Client: My target is spore-associated protein A from Luteipulveratus mongoliensis: MGVLQPAEAHTASEAIAAGCGSGFKTVTDGHRAVTTPTGAKWGDVYLTYNASTRENCVVTVKTSYHGTASKTLARIAIEGESSFHQDWKAYEHFAAIKVKAGGKCVAYWADIAAPTGTAHAAGGRWDFANCG

My starting design is an antibody Fv: VH: QVQLQQPGAELVKPGASVKLSCKASGYIFRDVPMNWVKQRPGQGLEWIGNIQPHYGNTHYNEKFKNKATLTVDTSSSTAYMQLSSLTSDDSAVYYCANYSVVLDYWGQGTLVTVSA VL: DIVMTQAAPSVPVTPGESVSISCRSSKSLLGSDGYNKLYWFLQRPGQSPQLLIYRGSRRFSGVPDRFSGSGSGTAFTLRISRVEAEDVGVYYCLQDVNNLNTFGAGTKLELK

Predicted starting complex, target first:
């Protein structure tokens, strides 16, 4: 199987810079493995924050199926809002969602689908924290 | 728009089993645990148990450990609860629900009537 | 193993009055993360339950500000200021410690 694998797209710092921009850093409790039901890791999800812009950004980085498009989810919920913010499209490398949530508690989640079939990996913290 | 769809009613005989369904739409089913809650006519809510759809792990109220079995089919976004060895005490409305600090979705409930 | 007690099975009220509904647990509901694992639900006649309060004191999105929760550990109170006719129904507390849930028996709010 031939897959293009640009080296920059799959490191944490490269994906955060590409998906969120400069100045975003992973927060405390802001990293989870994205795993199948049997524990196989297909990627990672990061909750990041930019203190200058007071924005949060969630990045879901693929390692399995890197370079092959498949539905990839990055999601953030902000405490007090009735709907979630998400990026959920077919991506080769990562999904990212950036929101202005400084001073508010957030929850984050990721999902990576296999390109064919019904298999998924998931991970995150679907509970509110990081309230600064 | 999130929906948890349950059949309205089931009529079953004592001693039989019934498998109740709860079909989810409008969110990613595997994201949150599915809870099942019993309510007898004119009485309060009783938590039966939950299942995490992505991982398949379950937690049960000890009272229901030998009565209820929780499963999921993630490909159809459907949760199931099987109730076994039915008696009149099992006649109740059964809800499926997602509730947490981030969401609150309930099915309309399935009325199970156990009658000879 | 956690017992949830709502001592009052019903509370009569006149619209416009304020009312408090109590819930006690046999063990502390304060988690290691510093949050009380306590929810309040309202079930209106003929409807499914709906969430009002989480973490003992936080109002769920869309819930009117006349609903407030207080307490910590083993004793919790739901306060409804300026009760309206739509507030009629049964109020349940729920504990969610260690992925096990227990409802209280419910407190019915009735118009006089």
């Amino acid at each position: 199987m031939g897959v293009l694998q640009p080296a920059e797209a799959h490191t944490a710092s490269e994906a955060i810079a590409a998906g969120c921009g400069s100045g975003f850093k992973t927060v405390t409790d802001g990293h989870r493995a994205v795993t199948t039901p049997t524990g196989a890791k297909w990627g990672d999800v990061y909750l990041t924050y930019n203190a200058s812009t007071r924005e949060n950004c969630v990045v879901t980085v693929k390692t399995s199926y890197h370079g092959t498009a498949s539905k990839t989810l990055a999601r953030i919920a902000i405490e007090g809002e009735s709907s979630f913010h998400q990026d959920w499209k077919a991506y080769e490398h990562f999904a990212a969602i950036k929101v202005k949530a400084g001073g508010k508690c957030v929850a984050y989640w990721a999902d990576i689908a296999a390109p064919t079939g019904t298999a998924h990996a998931a991970g995150g913290r679907w509970d509110f924290a990081n309230c600064g | 728009q999130v929906q948890l769809q349950q059949p309205g009613a089931e009529l079953v005989k004592p001693g039989a089993s019934v498998k109740l369904s709860c079909k989810a739409s409008g969110y990613i089913f595997r994201d949150v645990p599915m809870n099942w809650v019993k309510q007898r006519p004119g009485q309060g809510l009783e938590w039966i148990g939950n299942i995490q759809p992505h991982y398949g792990n379950t937690h049960y109220n000890e009272k229901f450990k030998n009565k209820a079995t929780l499963t999921v089919d993630t490909s159809s976004s459907t949760a199931y609860m099987q109730l076994s060895s039915l008696t009149s005490d099992d006649s109740a409305v059964y809800y499926c629900a997602n509730y947490s600090v981030v969401l609150d979705y309930w099915g309309q409930g399935t009325l199970v009537t156990v009658s000879a | 193993d956690i017992v949830m007690t709502q001592a009052a099975p019903s509370v009569p009220v006149t619209p416009g009055e304020s009312v408090s509904i109590s819930c006690r647990s046999s063990k502390s509901l304060l988690g290691s993360d510093g949050y009380n694992k306590l929810y309040w639900f309202l079930q209106r006649p003929g409807q499914s339950p709906q969430l009002l309060i989480y973490r003992g004191s936080r109002r769920f999105s869309g819930v009117p500000d006349r609903f407030s929760g207080s307490g910590s550990g083993t004793a919790f109170t739901l306060r409804i200021s300026r009760v309206e006719a739509e507030d009629v129904g049964v109020y349940y507390c729920l504990q969610d410690v260690n992925n096990l849930n227990t409802f209280g028996a419910g407190t019915k709010l009735e118009l006089k």

How does it sit?

Consultant: The structures and binding effects here all come from computation, not measurement. Numbering is sequential along each chain; antibody residues are marked heavy or light, and unmarked ones are the target's.

In CDR-H1, heavy Ile28 lies against Leu73 and Trp88, while heavy Arg30 and heavy Asp31 form salt bridges with Asp111 and Arg75 respectively. Heavy His54 and heavy Tyr55 hold the region around Thr35 and Pro37, and CDR-H3 meets the aromatic Phe84, Trp126 and Phe128. Light Arg55 pairs with Asp127, and light Arg58 with Glu79.

Client: After heavy F29T and heavy L103E together, does binding go down?

Consultant: No, predicted binding goes up greatly, and this becomes the working design. Heavy Phe29 has no stable contact, whereas threonine hydrogen-bonds to Arg75 and rests against Trp109 and Trp126. Heavy position 103 touches Phe84 either way. Heavy Tyr27 takes over Leu73 and Trp88 from heavy Ile28 and hydrogen-bonds to Asp111, while heavy Asp31 loses its salt bridge. CDR-H1 seems to settle differently, but neither replacement can take the credit alone.

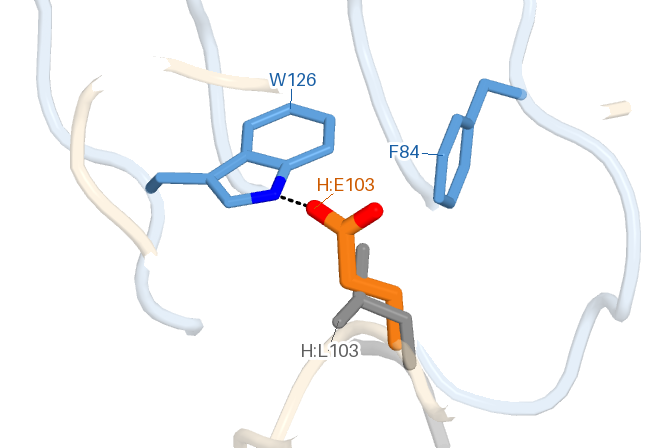
Heavy L103E beside Phe84 and Trp126, with the old side chain gray, the new one orange and target residues blue. Each close-up shows one of several predicted models, with close polar atoms joined by dashes; the text follows the consensus of the predictions, so the two can differ.

Client: Is light R55V an upgrade?

Consultant: No, a large predicted downgrade. Valine cannot replace the arginine's salt bridge with Asp127, which may be the cause, though the variant cannot be placed reliably on the target.

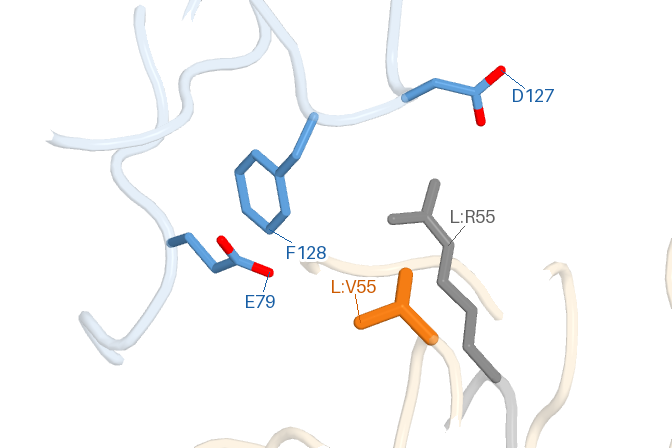
Light R55V with target Glu79, Asp127 and Phe128.

Client: Categorise heavy E103V plus light R55A: affinity-enhancing, affinity-reducing or affinity-neutral.

Consultant: Strongly affinity-reducing, as modelled. Heavy Glu103 touches Phe84 and light Arg55 pairs with Asp127, but the variant's contacts are uncertain. This step cannot separate the two replacements, although losing that arginine again is suggestive.

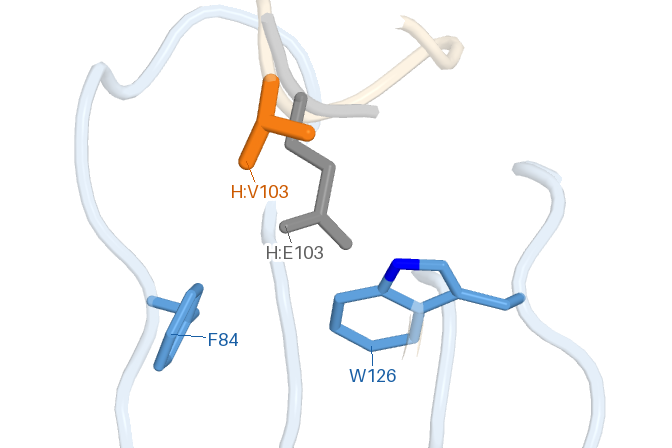
Heavy E103V with target Phe84 and Trp126.

Client: Would heavy D31G tighten or loosen the grip?

Consultant: Tighten it, by prediction, so it joins the working design. The aspartate lies against Trp109, which glycine only grazes, and light Arg55 gains a hydrogen bond to the Phe128 backbone. Removing a carboxylate that no longer has a salt bridge may spare the cost of burying charge against an aromatic surface.

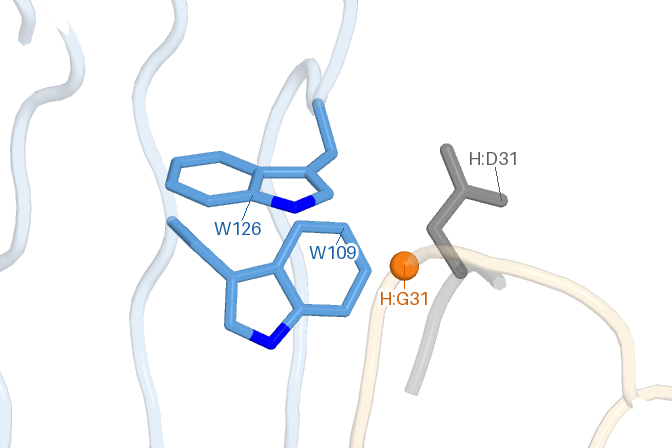
Heavy D31G with target Trp109 and Trp126.

Client: Does the light Y35K variant bind less well than the working design?

Consultant: No, it is predicted to bind better, and it is kept. Tyrosine merely brushes Phe128; lysine hydrogen-bonds to that residue's backbone and forms a salt bridge with Asp127. Positive charge plausibly suits a spot where light Asp33 also sits near Asp127. Meanwhile, heavy Val102 shifts from Phe84 and Trp126 to Trp109.

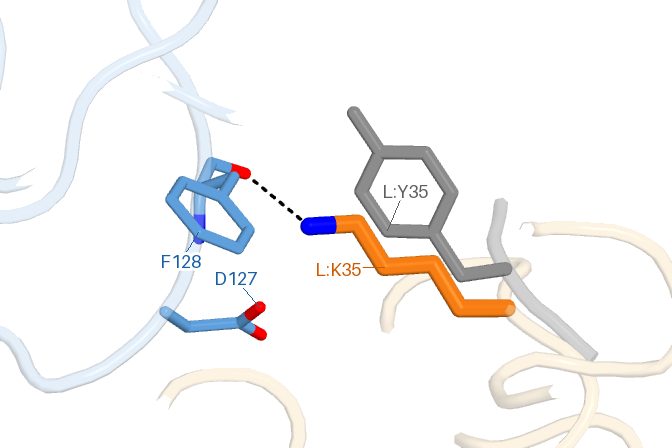
Light Y35K with target Asp127 and Phe128.

Client: After light S61D, does binding go down?

Consultant: Yes, predicted binding drops sharply. Serine touches Ser82, while aspartate contacts both Glu81 and Ser82 and hydrogen-bonds to their backbones. However, light Lys35 loses its salt bridge. That loss, or the added negative charge near Glu79 and Glu81, may outweigh the new bonds.

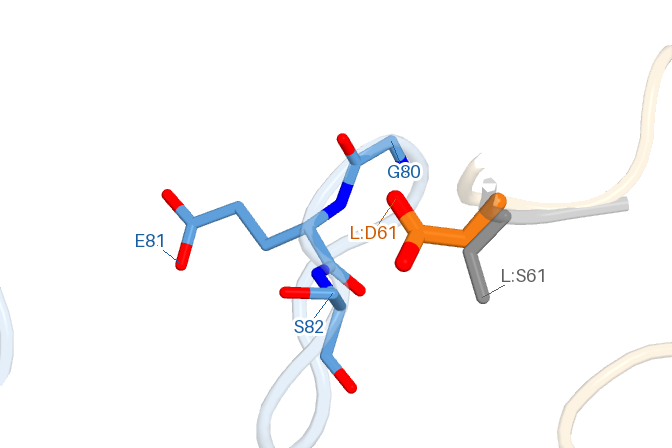
Light S61D with target Gly80, Glu81 and Ser82.

Client: Is heavy V102S an upgrade?

Consultant: No, a major downgrade in the predictions. Valine nestles against Trp109 and Phe128. Serine keeps Phe128 but trades Trp109 for Trp126, to which it hydrogen-bonds, and heavy Tyr55 loses its bond to Thr35. This aromatic patch apparently prefers a nonpolar partner to a hydroxyl.

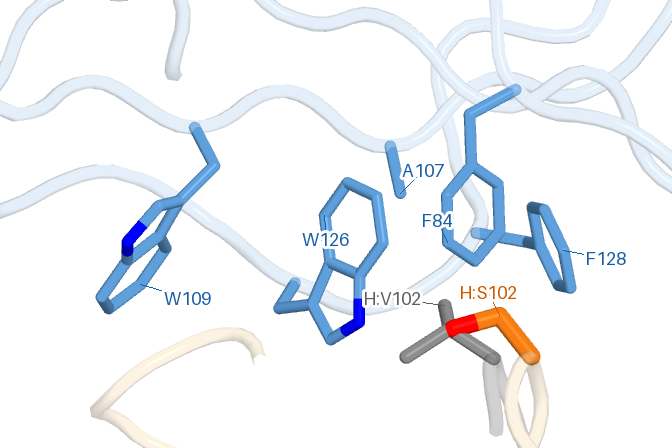
Heavy V102S with target Phe84, Trp109, Trp126 and Phe128.

Client: How would you categorise the effect of heavy R30Y on affinity?

Consultant: About neutral, as computed, so arginine stays. Tyrosine gives up the Asp111 salt bridge but keeps the His120 hydrogen bond and the packing against His120 and Ala122. The bridge therefore looks dispensable when those contacts survive.

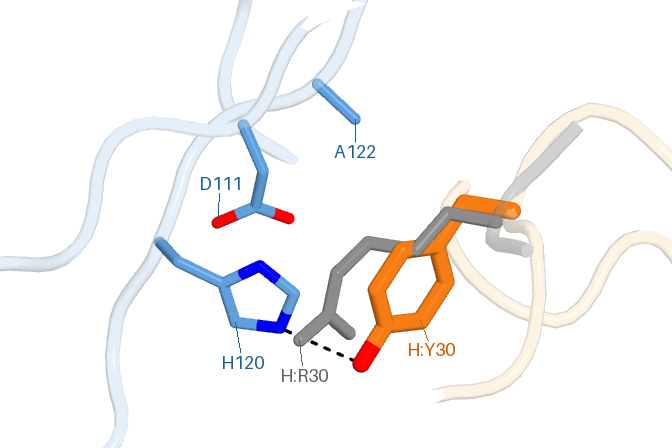
Heavy R30Y with target Asp111, His120 and Ala122.

Client: Would heavy G31R tighten or loosen the grip?

Consultant: It is expected to loosen it considerably. Glycine now just skims Trp126; arginine lies on Trp109 and hydrogen-bonds to Thr35 and the Ala122 backbone. But heavy Tyr55 loses its Thr35 bond, heavy Val101 leaves Phe128 and heavy Val102 leaves Trp109. The long side chain seems to displace useful partners.

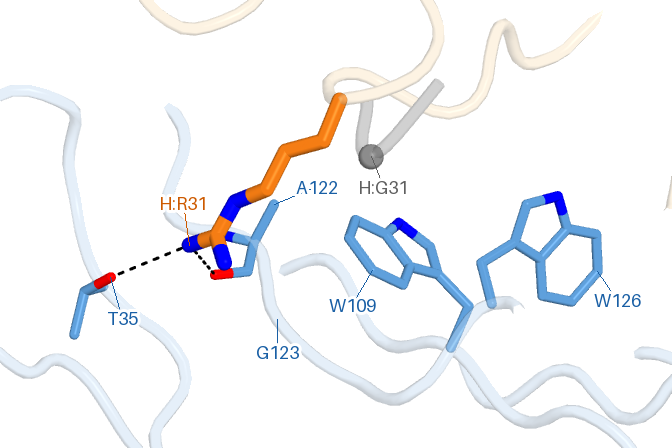
Heavy G31R with target Thr35, Trp109, Ala122 and Trp126.

Client: Does light S61A bind less well than the working design?

Consultant: No, about as well by prediction, and serine stays. Alanine touches Gly80 and Glu81 instead of Ser82. The hydroxyl appears unnecessary; together with the aspartate result, this suggests that small and uncharged is what suits the position.

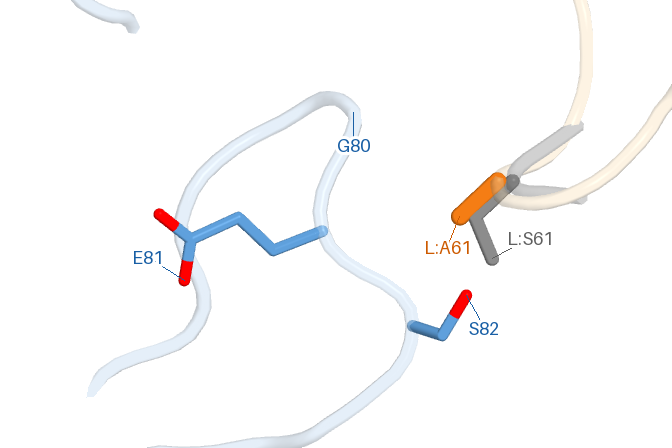
Light S61A with target Gly80, Glu81 and Ser82.

Client: Does binding fall after heavy Y27D?

Consultant: Yes, modelled binding falls. Tyrosine spans Leu73, Arg75, Trp88 and Asp111, hydrogen-bonding to the last. Aspartate keeps Trp88 and forms a salt bridge with Arg75 but loses the rest, and heavy Arg30 loses its His120 bond. One charge pair probably cannot replace the ring's broad coverage.

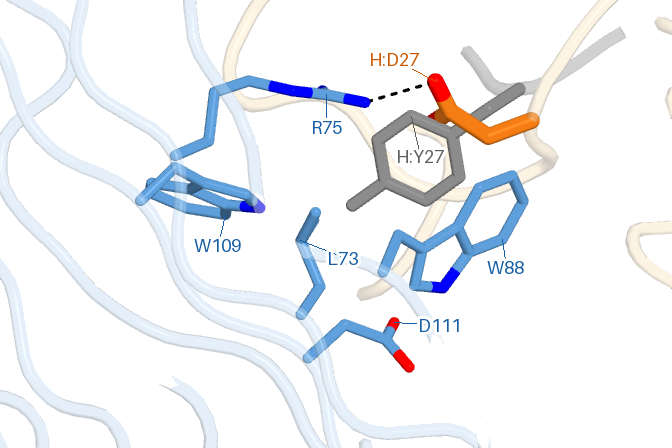
Heavy Y27D with target Leu73, Arg75, Trp88 and Asp111.

Client: Is heavy T29Q an upgrade?

Consultant: No, a predicted downgrade. Threonine sits against Trp109 and Trp126. Glutamine lies against Trp88 and Asp111 instead, with backbone hydrogen bonds to Arg75 and Trp109, while heavy Tyr27 comes away from Leu73, Arg75 and Trp88. The longer residue may intrude on the tyrosine's place.

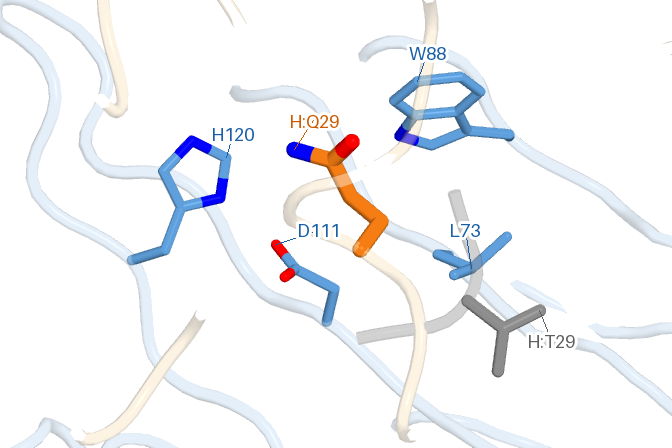
Heavy T29Q with target Leu73, Trp88, Asp111 and His120, the old binder overlaid on the new pose.

Client: Categorise heavy R30G with heavy G31T: does the pair enhance affinity, reduce it or neither?

Consultant: It reduces computed affinity. Glycine at heavy position 30 gives up Asp111, His120 and Ala122 and hardly reaches Trp109. The new threonine contacts Trp109 and Trp126, but heavy Thr29 loses Trp126 and heavy Val102 loses Trp109. Lost contacts, crowding or both could be responsible; this step isolates neither.

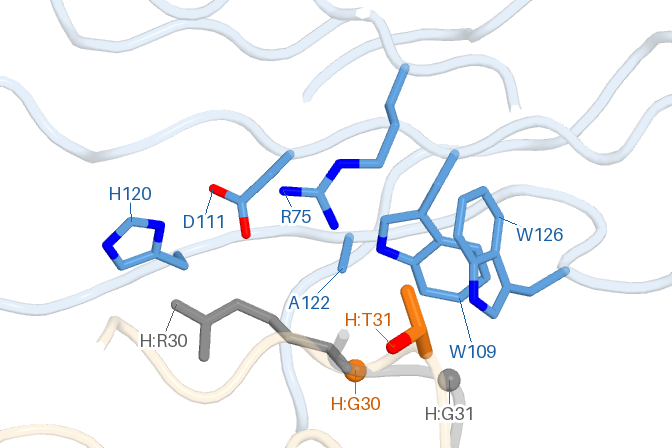
Heavy R30G and heavy G31T with target Trp109, Asp111, His120, Ala122 and Trp126.

Client: Would heavy V102R tighten or loosen the hold?

Consultant: Loosen it greatly, according to the predictions. Valine fits against Trp109 and Phe128, whereas the arginine variant has no dependable arrangement from which to read contacts. A long, charged side chain presumably suits those rings poorly.

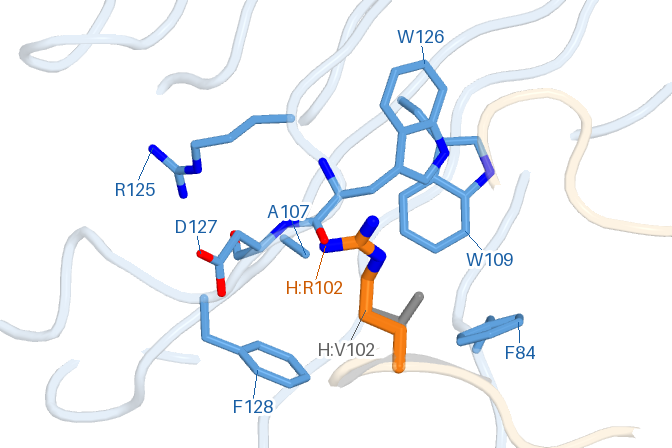
Heavy V102R overlaid on the earlier design's pose, with target Phe84, Trp109, Trp126 and Phe128.

Client: Does light Y54P bind less well than the working design?

Consultant: Yes, less well, as modelled. This framework tyrosine hydrogen-bonds to Glu79 and leans on it and Phe128, while proline makes no lasting contact. Losing the ring and hydroxyl is a likely cause, and proline may also strain the backbone.

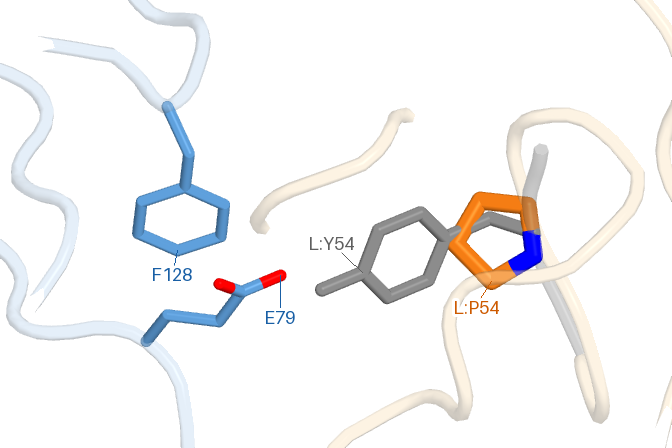
Light Y54P with target Glu79 and Phe128.

Client: Which design comes out best overall?

Consultant: The one carrying heavy F29T, heavy D31G, heavy L103E and light Y35K. Its interface is confidently modelled, and it is predicted to bind far better than the start: VH: QVQLQQPGAELVKPGASVKLSCKASGYITRGVPMNWVKQRPGQGLEWIGNIQPHYGNTHYNEKFKNKATLTVDTSSSTAYMQLSSLTSDDSAVYYCANYSVVEDYWGQGTLVTVSA VL: DIVMTQAAPSVPVTPGESVSISCRSSKSLLGSDGKNKLYWFLQRPGQSPQLLIYRGSRRFSGVPDRFSGSGSGTAFTLRISRVEAEDVGVYYCLQDVNNLNTFGAGTKLELK

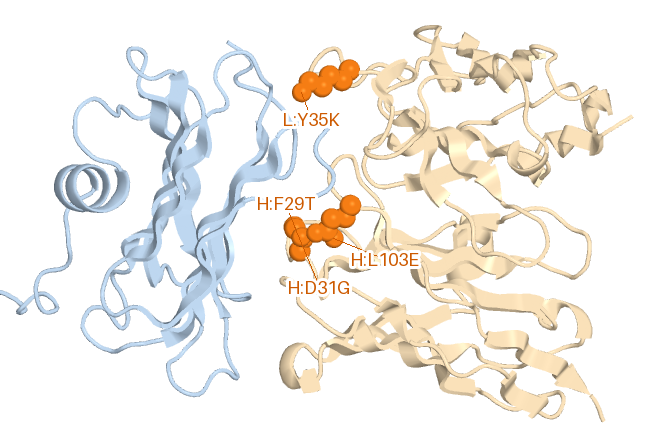
The whole final complex, with the target pale blue, the binder pale orange and side chains that differ from the start as orange spheres.

Client: So what does this target want from a binder?

Consultant: The predictions favor compact residues against its aromatic patch of Trp109, Trp126 and Phe128: nonpolar valine at heavy 102, threonine at heavy 29 and glycine at heavy 31. Alongside, they favor a broad ring at heavy 27 over Leu73 and Trp88, and either arginine or tyrosine at heavy 30 to reach His120. Heavy His54, heavy Tyr55, heavy Val101 and heavy Glu103 also make contact, though their separate contributions are unknown.

On the light chain, they favor positive charges at 35 and 55 facing Asp127, tyrosine at 54 joining light Arg58 at Glu79, and a small neutral residue at 61.

They disfavor aspartate at light 61 or heavy 27, polar or charged residues at heavy 102, long side chains at heavy 29 or 31, and removing light Arg55 or light Tyr54. A new hydrogen bond or salt bridge is not expected to be enough when it costs other residues their hold.